# Editing a minibinder against a Rhizobium DUF6894 protein

The target was the DUF6894 domain-containing protein from Rhizobium sp. Root1203.

Target sequence: MSKLVNSAFIGSARVQTMARYFFHITSENCFNEDTDGFDLVAVDGTYSEVFAAARTMVAKLILFEEPIDGLSFEVTDQWGKLVATIPFHSVAQSAG

Starting binder: MSDAFERREREAEEVLERLKEVVRRARERGELPPPEELEQLKREAAEAAGRGYKAARNRSERLVMAVIHRAIQWGFRELERLIRRLRQ

Co-folded model of the target and the binder:
Amino acid sequence: MSKLVNSAFIGSARVQTMARYFFHITSENCFNEDTDGFDLVAVDGTYSEVFAAARTMVAKLILFEEPIDGLSFEVTDQWGKLVATIPFHSVAQSAG
Amino acid sequence: MSDAFERREREAEEVLERLKEVVRRARERGELPPPEELEQLKREAAEAAGRGYKAARNRSERLVMAVIHRAIQWGFRELERLIRRLRQ
């Protein structure tokens, strides 16, 4: 184990800070830029809040009664680095 | 008070629902809102988002508002795209 965290064993149950992610929406010939971004809790090694936000947003967009095939989020961080590509259909819940 | 935030959330949701209906009519029937109605809807959307963000007390509530706000932004961009297409 090369991880040396001796004294802060109990330290931060709440280990993280806010990070800003931008949920751009893309399709075959459209790009809808997110200029405001979402302040989400960044947790080491997980993007759980990113996927939760995407899932909720798709649920709201499905109520527009529009086809979601071909739509995706391109999620970037504040530096423009792509951190996830999330097809809408991959997070649309199909309970059966 | 979660009741205060819930009210602001519902206000923002109502704006989103109105925007959805406007987009649906444009998409299905080519029916565009008058310019003054569109400007009023944009103003109401900005005010509802602002009030919701101010009422949010924690990250979870801020996330709820951010999601609604992003859906509203998308709806306006979709409407703008439809307007451009119908103008051609």

None of these binders was made or assayed, so every structure and outcome is a computed prediction.

## Binder helix 3 and its neighbours on helix 1

K20E+R70I on the target: probable impairment, and a large one. In the parent (the best design so far, here the starting binder), R70 on helix 3 hydrogen-bonded to the backbone of target F23 and N32 and to the N32 side chain. It also formed a salt bridge with target D34 and lay against I25, F38 and M57. Binder K20, on helix 1, rested on target L63 and F64. The variant could not be placed reliably. Isoleucine cannot supply arginine's polar bonds, which was a plausible cause, although the two edits were not separated.

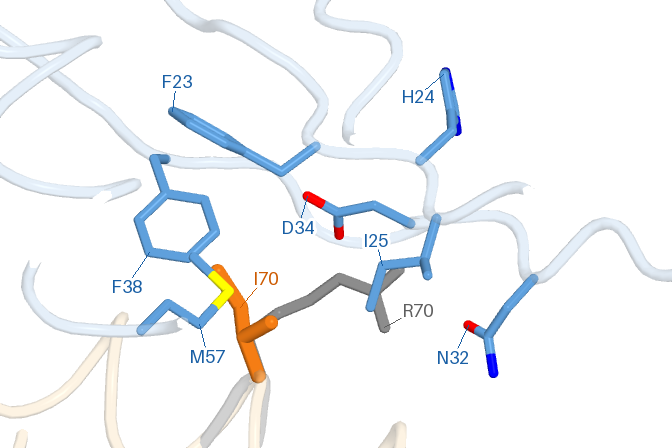
R70I laid onto the parent's pose, with the old side chain gray, the new one orange, and target residues including F23, N32 and D34 blue. Throughout, dashed lines are the polar contacts of just the one model drawn; a bond that most other predictions lack is treated as absent in the text.

The predicted affinity conferred by E78K roughly equalled that of the parent. Binder E78 on helix 3 had sat near the like charge of target E66, and lysine turned that pairing into a salt bridge. However, binder R27 stopped packing against the same glutamate, so the changes may have offset each other. The edit was not kept.

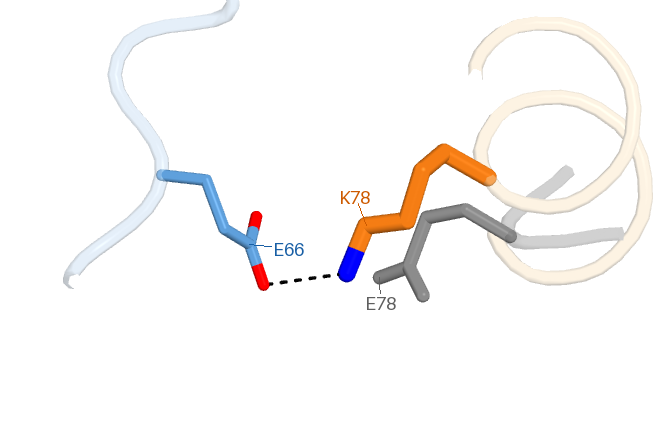
E78K beside target E66.

Introduced into the binder, R70E gave a modelled affinity that was severely compromised. No trustworthy complex emerged. The edit put a negative charge where arginine had paired with target D34 and removed the hydrogen-bond donors that had reached the target backbone. Either could have contributed, and R70 stayed.

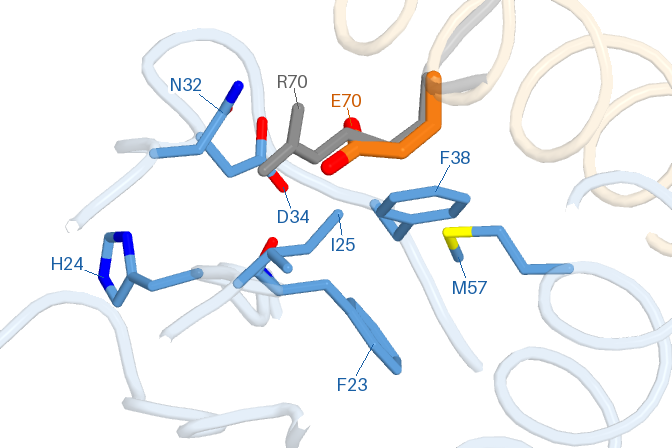
R70E overlaid on the parent's pose, among target F23, N32, D34 and F38.

The R62I+L63Y variant was expected to bind the target less tightly than the parent. On helix 3, binder R62 had made no lasting contact, while binder L63 had nestled against target F38 and L40. The variant's position on the target was uncertain. Tyrosine may have been too bulky for that hydrophobic patch, but an effect of R62I could not be excluded. Both edits were dropped.

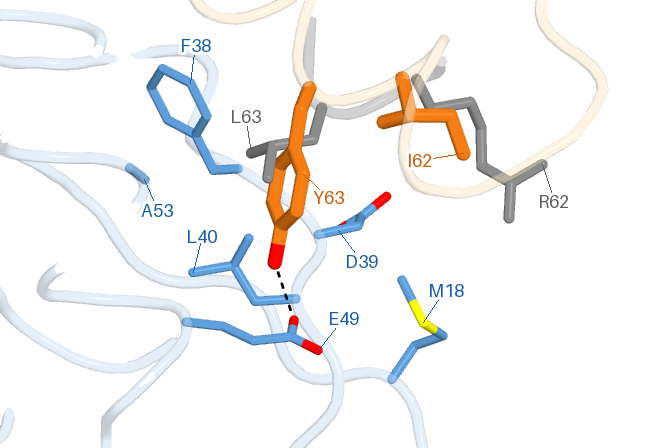
R62I+L63Y with target M18, F38, L40 and E49.

Variant R27L+R70V: predicted target binding greatly diminished. Binder R27 on helix 1 had formed a salt bridge with target E66, as R70 had with target D34. Neither hydrophobic replacement could pair with a carboxylate, which might explain why no dependable binding mode was found. The cost could not be divided between the edits, and the parent stood.

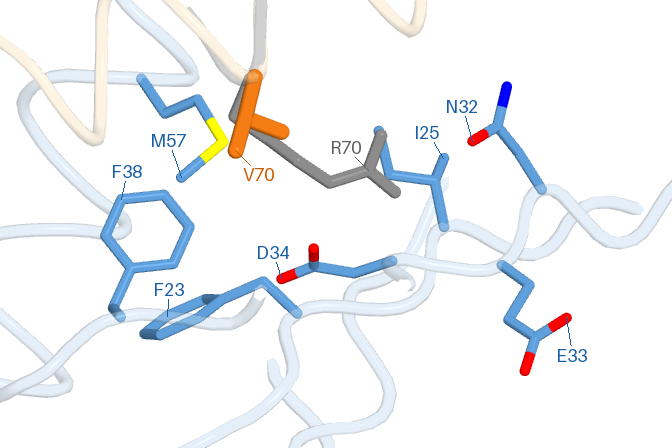
R70V laid onto the parent's pose, near target I25, N32, D34 and M57.

## Around target K60 and E66

A71D and its computed consequence for complex formation: a loss. Binder A71 on helix 3 had only grazed target K60 and L61, and the variant had no well-defined placement. Although a lysine was nearby, aspartate may have been too large or too costly to strip of water here. It was not kept.

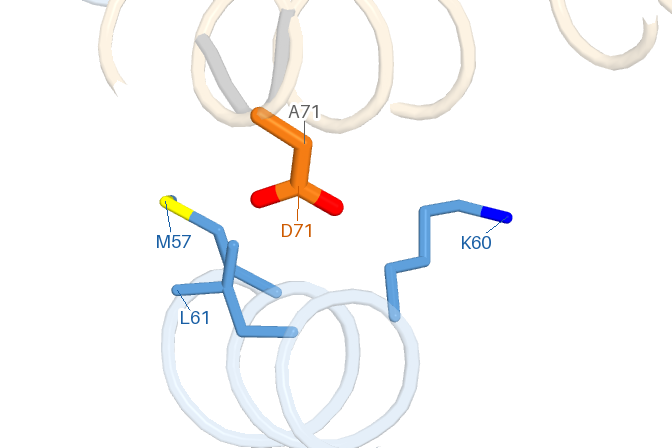
A71D overlaid on the parent's pose, beside target M57, K60 and L61.

A71S on the target: probable severe impairment. Again the complex could not be modelled with confidence. Alanine's faint contacts did not explain so large an effect, nor why the smaller serine fared worse than aspartate. Both results were consistent with a site intolerant of polar groups, and alanine stayed.

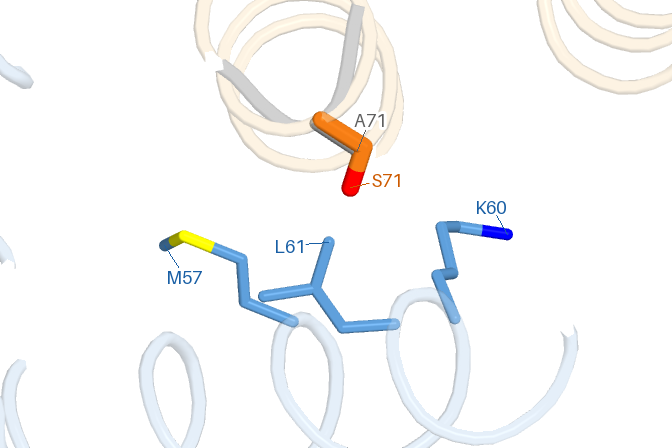
A71S overlaid on the parent's pose, with target M57, K60 and L61.

The affinity computed for E78D about matched that of the parent. The shorter acid still lay near target E66, leaving the like charges unresolved, and binder L16 lost its contact with target K60. With glutamate, lysine and aspartate performing alike, charge at binder position 78 seemed to matter little. E78 was retained.

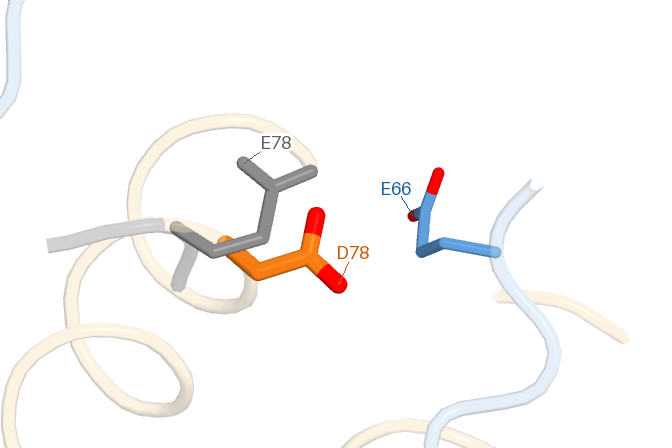
E78D next to target E66.

Introduced into helix 1, L16Y lowered the predicted affinity. Binder L16 had lain against target K60 and F64, whereas the variant yielded no reliable arrangement from which to read contacts. A rigid ring with a polar tip may have fitted this surface less well than leucine. The edit was discarded.

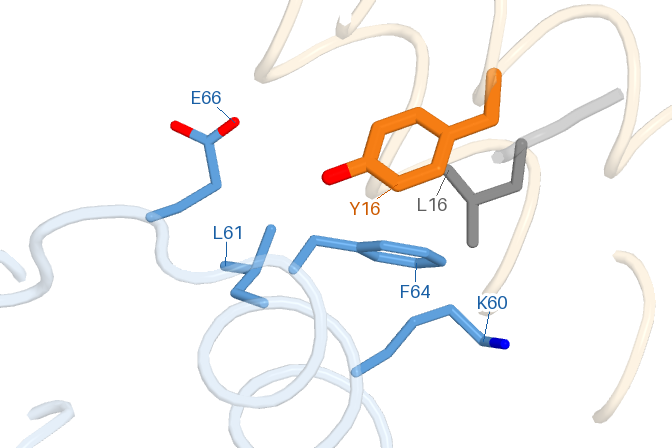
L16Y among target K60, L61, F64 and E66.

## Around target D36 and F38

The H69N variant was expected to bind about as well as the parent. Binder H69 on helix 3 had just brushed target D36, and asparagine formed a hydrogen bond with it. Meanwhile, packing lapsed between binder L16 and target K60, and between binder R27 and target E66. The new bond may have done little more than replace one to water, and the edit was not carried forward.

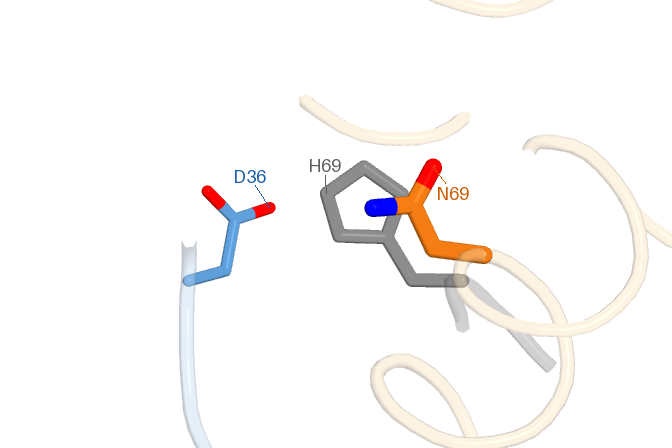
H69N beside target D36.

Variant V67L+R77F: predicted target binding greatly enhanced. Both edits lay on helix 3. Binder V67 had touched target F38, T56, M57 and K60, and leucine exchanged K60 for A53 while keeping the rest. Binder R77 had rested only on target N32, whereas phenylalanine spread across C30, F31 and N32.

Fuller hydrophobic packing probably outweighed the packing that binder L16 lost with target K60, and binder R27 with target E66. Neither edit could be credited alone. The variant became the parent.

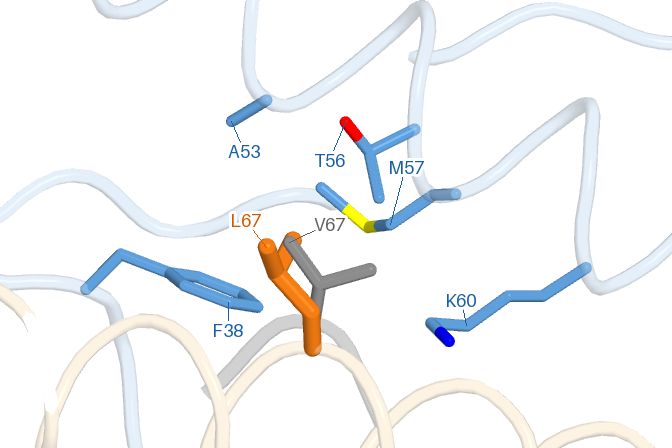
V67L with target F38, A53, T56, M57 and K60.

L67I and its predicted consequence for complex formation: a gain. Isoleucine kept target T56 and M57, gave up F38 and A53, and recovered K60. Elsewhere, binder W74 reached target L71, and binder F77 left target F31. These exchanges did not clearly explain the result. Isoleucine combines valine's branching near the backbone with leucine's volume, which may have suited the site. The new parent carried I67 and F77.

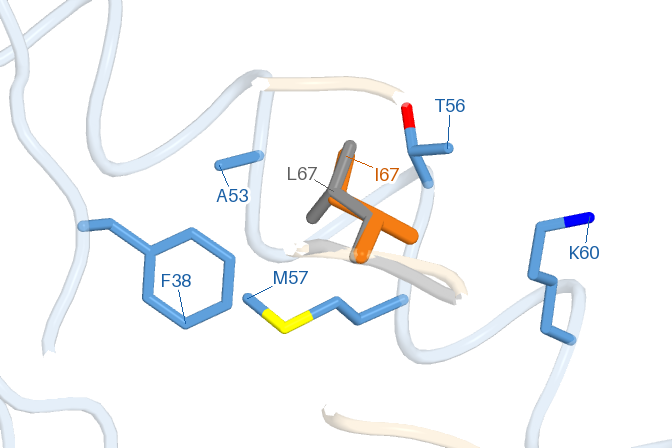
L67I among target F38, A53, T56, M57 and K60.

L63A+A66G on the target: probable impairment. Binder L63 had leaned on target F38 and L40, and binder A66 on F38. Both smaller replacements merely skimmed F38, although binder I67 gained contact with it. Thinner hydrophobic cover was a likely cause, and glycine may also have loosened helix 3. The parent was unchanged.

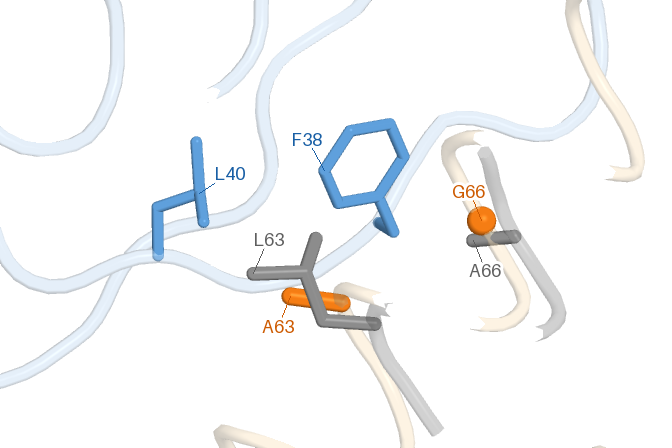
L63A+A66G facing target F38 and L40.

The modelled affinity conferred by R70M trailed far behind that of the parent. In this parent, binder R70 still hydrogen-bonded to target F23 and N32 and lay against D34, F38 and M57. The variant found no convincing placement and was dropped. Methionine is long and flexible but lacks the guanidinium group, as did every other replacement at this position. That suggested the site needed arginine's charged, hydrogen-bonding tip.

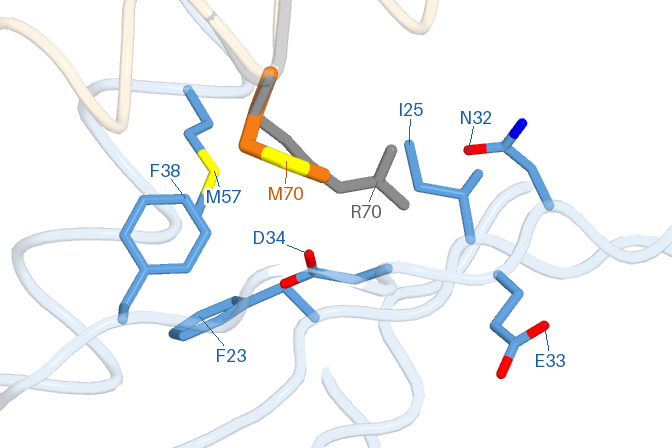
R70M laid onto the parent's pose, with target F23, N32, D34 and F38.

## Binder helix 1 and the margins of the helix 3 face

Introduced together, V23A+R59Q gave a predicted affinity that was sharply reduced. On helix 1, alanine still touched target F64, as valine had. On helix 3, binder R59 had lain against target M18 and, in this parent, formed a salt bridge with E49. Glutamine instead contacted target V41 and hydrogen-bonded to its backbone.

Further along the helix, binder L63, Q73 and F77 lost their contacts with target F38, D36 and N32, respectively. This suggested that the binder had shifted, perhaps for want of the salt bridge, though V23A may have contributed. Neither edit was kept.

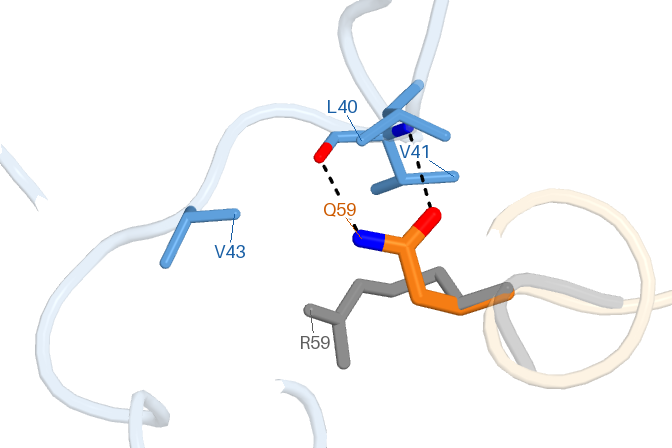
R59Q with the parent laid onto the variant's pose, near target L40, V41 and V43.

The K20F variant was expected to bind more tightly than the parent. Binder K20 had rested on target L63 and F64, while the new ring lay against target L61, F64 and E66. Helix 1 contacts rearranged around it. Binder E17 now touched target F64, binder R24 took over from R27 in bonding to the F64 backbone, and binder R27 met target P67. Binder L19 and V23 lost touch with F64. An aromatic ring probably suited this largely hydrophobic patch better than lysine, and F20 joined I67 and F77 in the parent.

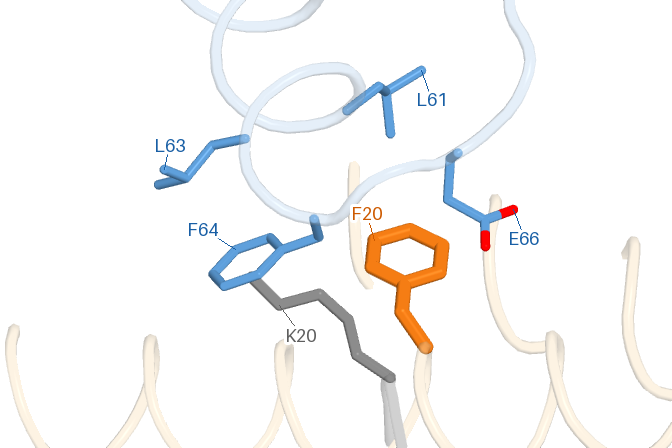
K20F with target L61, L63, F64 and E66.

Variant F20K+Q73Y: computed target binding diminished. Lysine returned to target L63 and F64, and much of the helix 1 rearrangement reversed, with binder E28 approaching the like charge of target E65. On helix 3, tyrosine traded the hydrogen bond from binder Q73 to target D36 for packing against target N32. Undoing K20F could have accounted for the decline, so the effect of Q73Y remained uncertain. The parent stood.

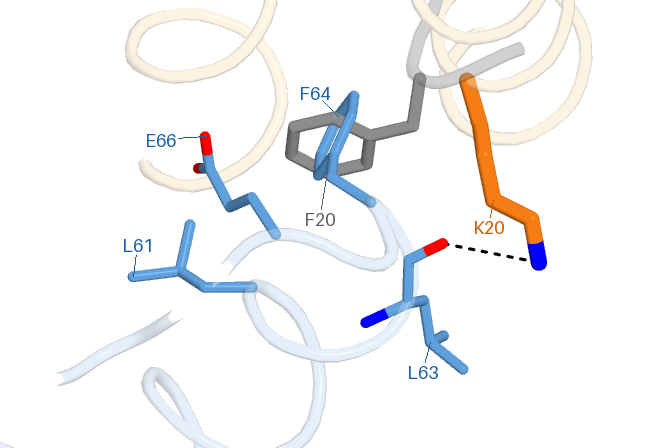
F20K among target L61, L63, F64 and E66.

R59L+F77N and its modelled consequence for complex formation: a loss. Leucine kept binder R59's contact with target M18 but could not form its salt bridge with target E49. Asparagine kept binder F77's contact with target N32 but no longer reached C30. Either missing interaction could have mattered, and both edits were set aside.

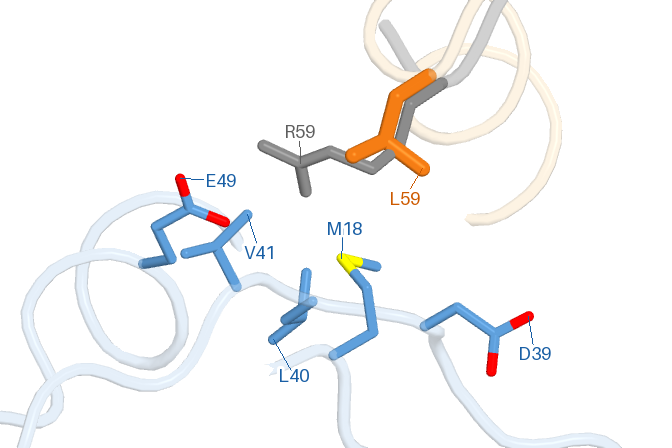
R59L near target M18, L40, V41 and E49.

R27G on the target: probable impairment, by a wide margin. Binder R27 had paired with target E66 and rested on P67, whereas glycine made no persistent contact. Binder I67 also came away from target F38. Losing the salt bridge and packing, together with glycine's tendency to destabilize helices, may have unseated this end of helix 1. R27 was retained.

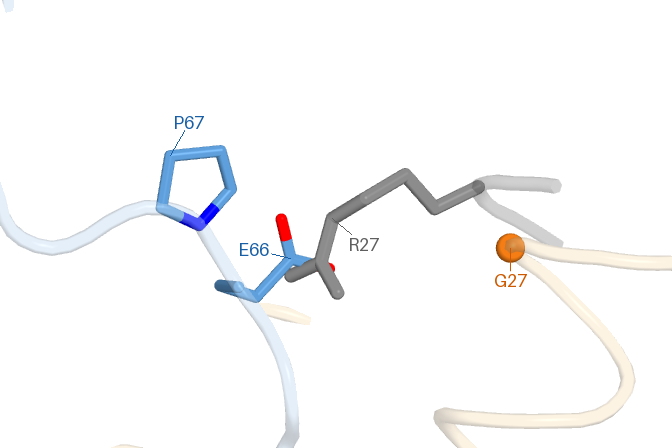
R27G beside target E66 and P67.

## The whole interface

The best design overall carried K20F+V67I+R77F. It was predicted to bind far better than the starting binder, and its interface was modelled with confidence.

Final binder: MSDAFERREREAEEVLERLFEVVRRARERGELPPPEELEQLKREAAEAAGRGYKAARNRSERLVMAIIHRAIQWGFFELERLIRRLRQ

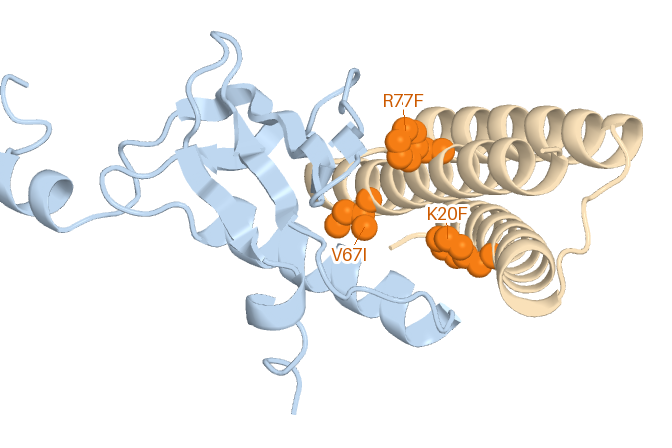
The final complex, with the target pale blue, the binder pale orange, and the side chains changed by K20F+V67I+R77F as orange spheres.

The predictions favored a binder with R70 at the heart of helix 3, bonding to target F23, N32 and D34, and hydrophobic side chains around it. Binder L63 and A66 covered target F38, while I67 fitted between that ring and the target helix bearing T56 and M57. The aromatic binder residues W74 and F77 lay over target C30 and N32, although W74 was never varied. On helix 1, the predictions favored leucine at 16 and phenylalanine at 20 against target F64. At the margins, they favored arginines at 27 and 59, opposite target E66 and E49. Support for binder positions 59, 63, 66 and 77 came only from paired edits and was less certain.

The predictions disfavored acidic or hydrophobic replacements for binder R70, polar side chains in place of A71, tyrosine at 16, glycine at 27, and trimming 63 and 66 together. An added salt bridge at 78 or hydrogen bond at 69 made no appreciable difference. What they favored for this target was keeping the arginine anchors and fitting hydrophobic side chains closely to the surface between them.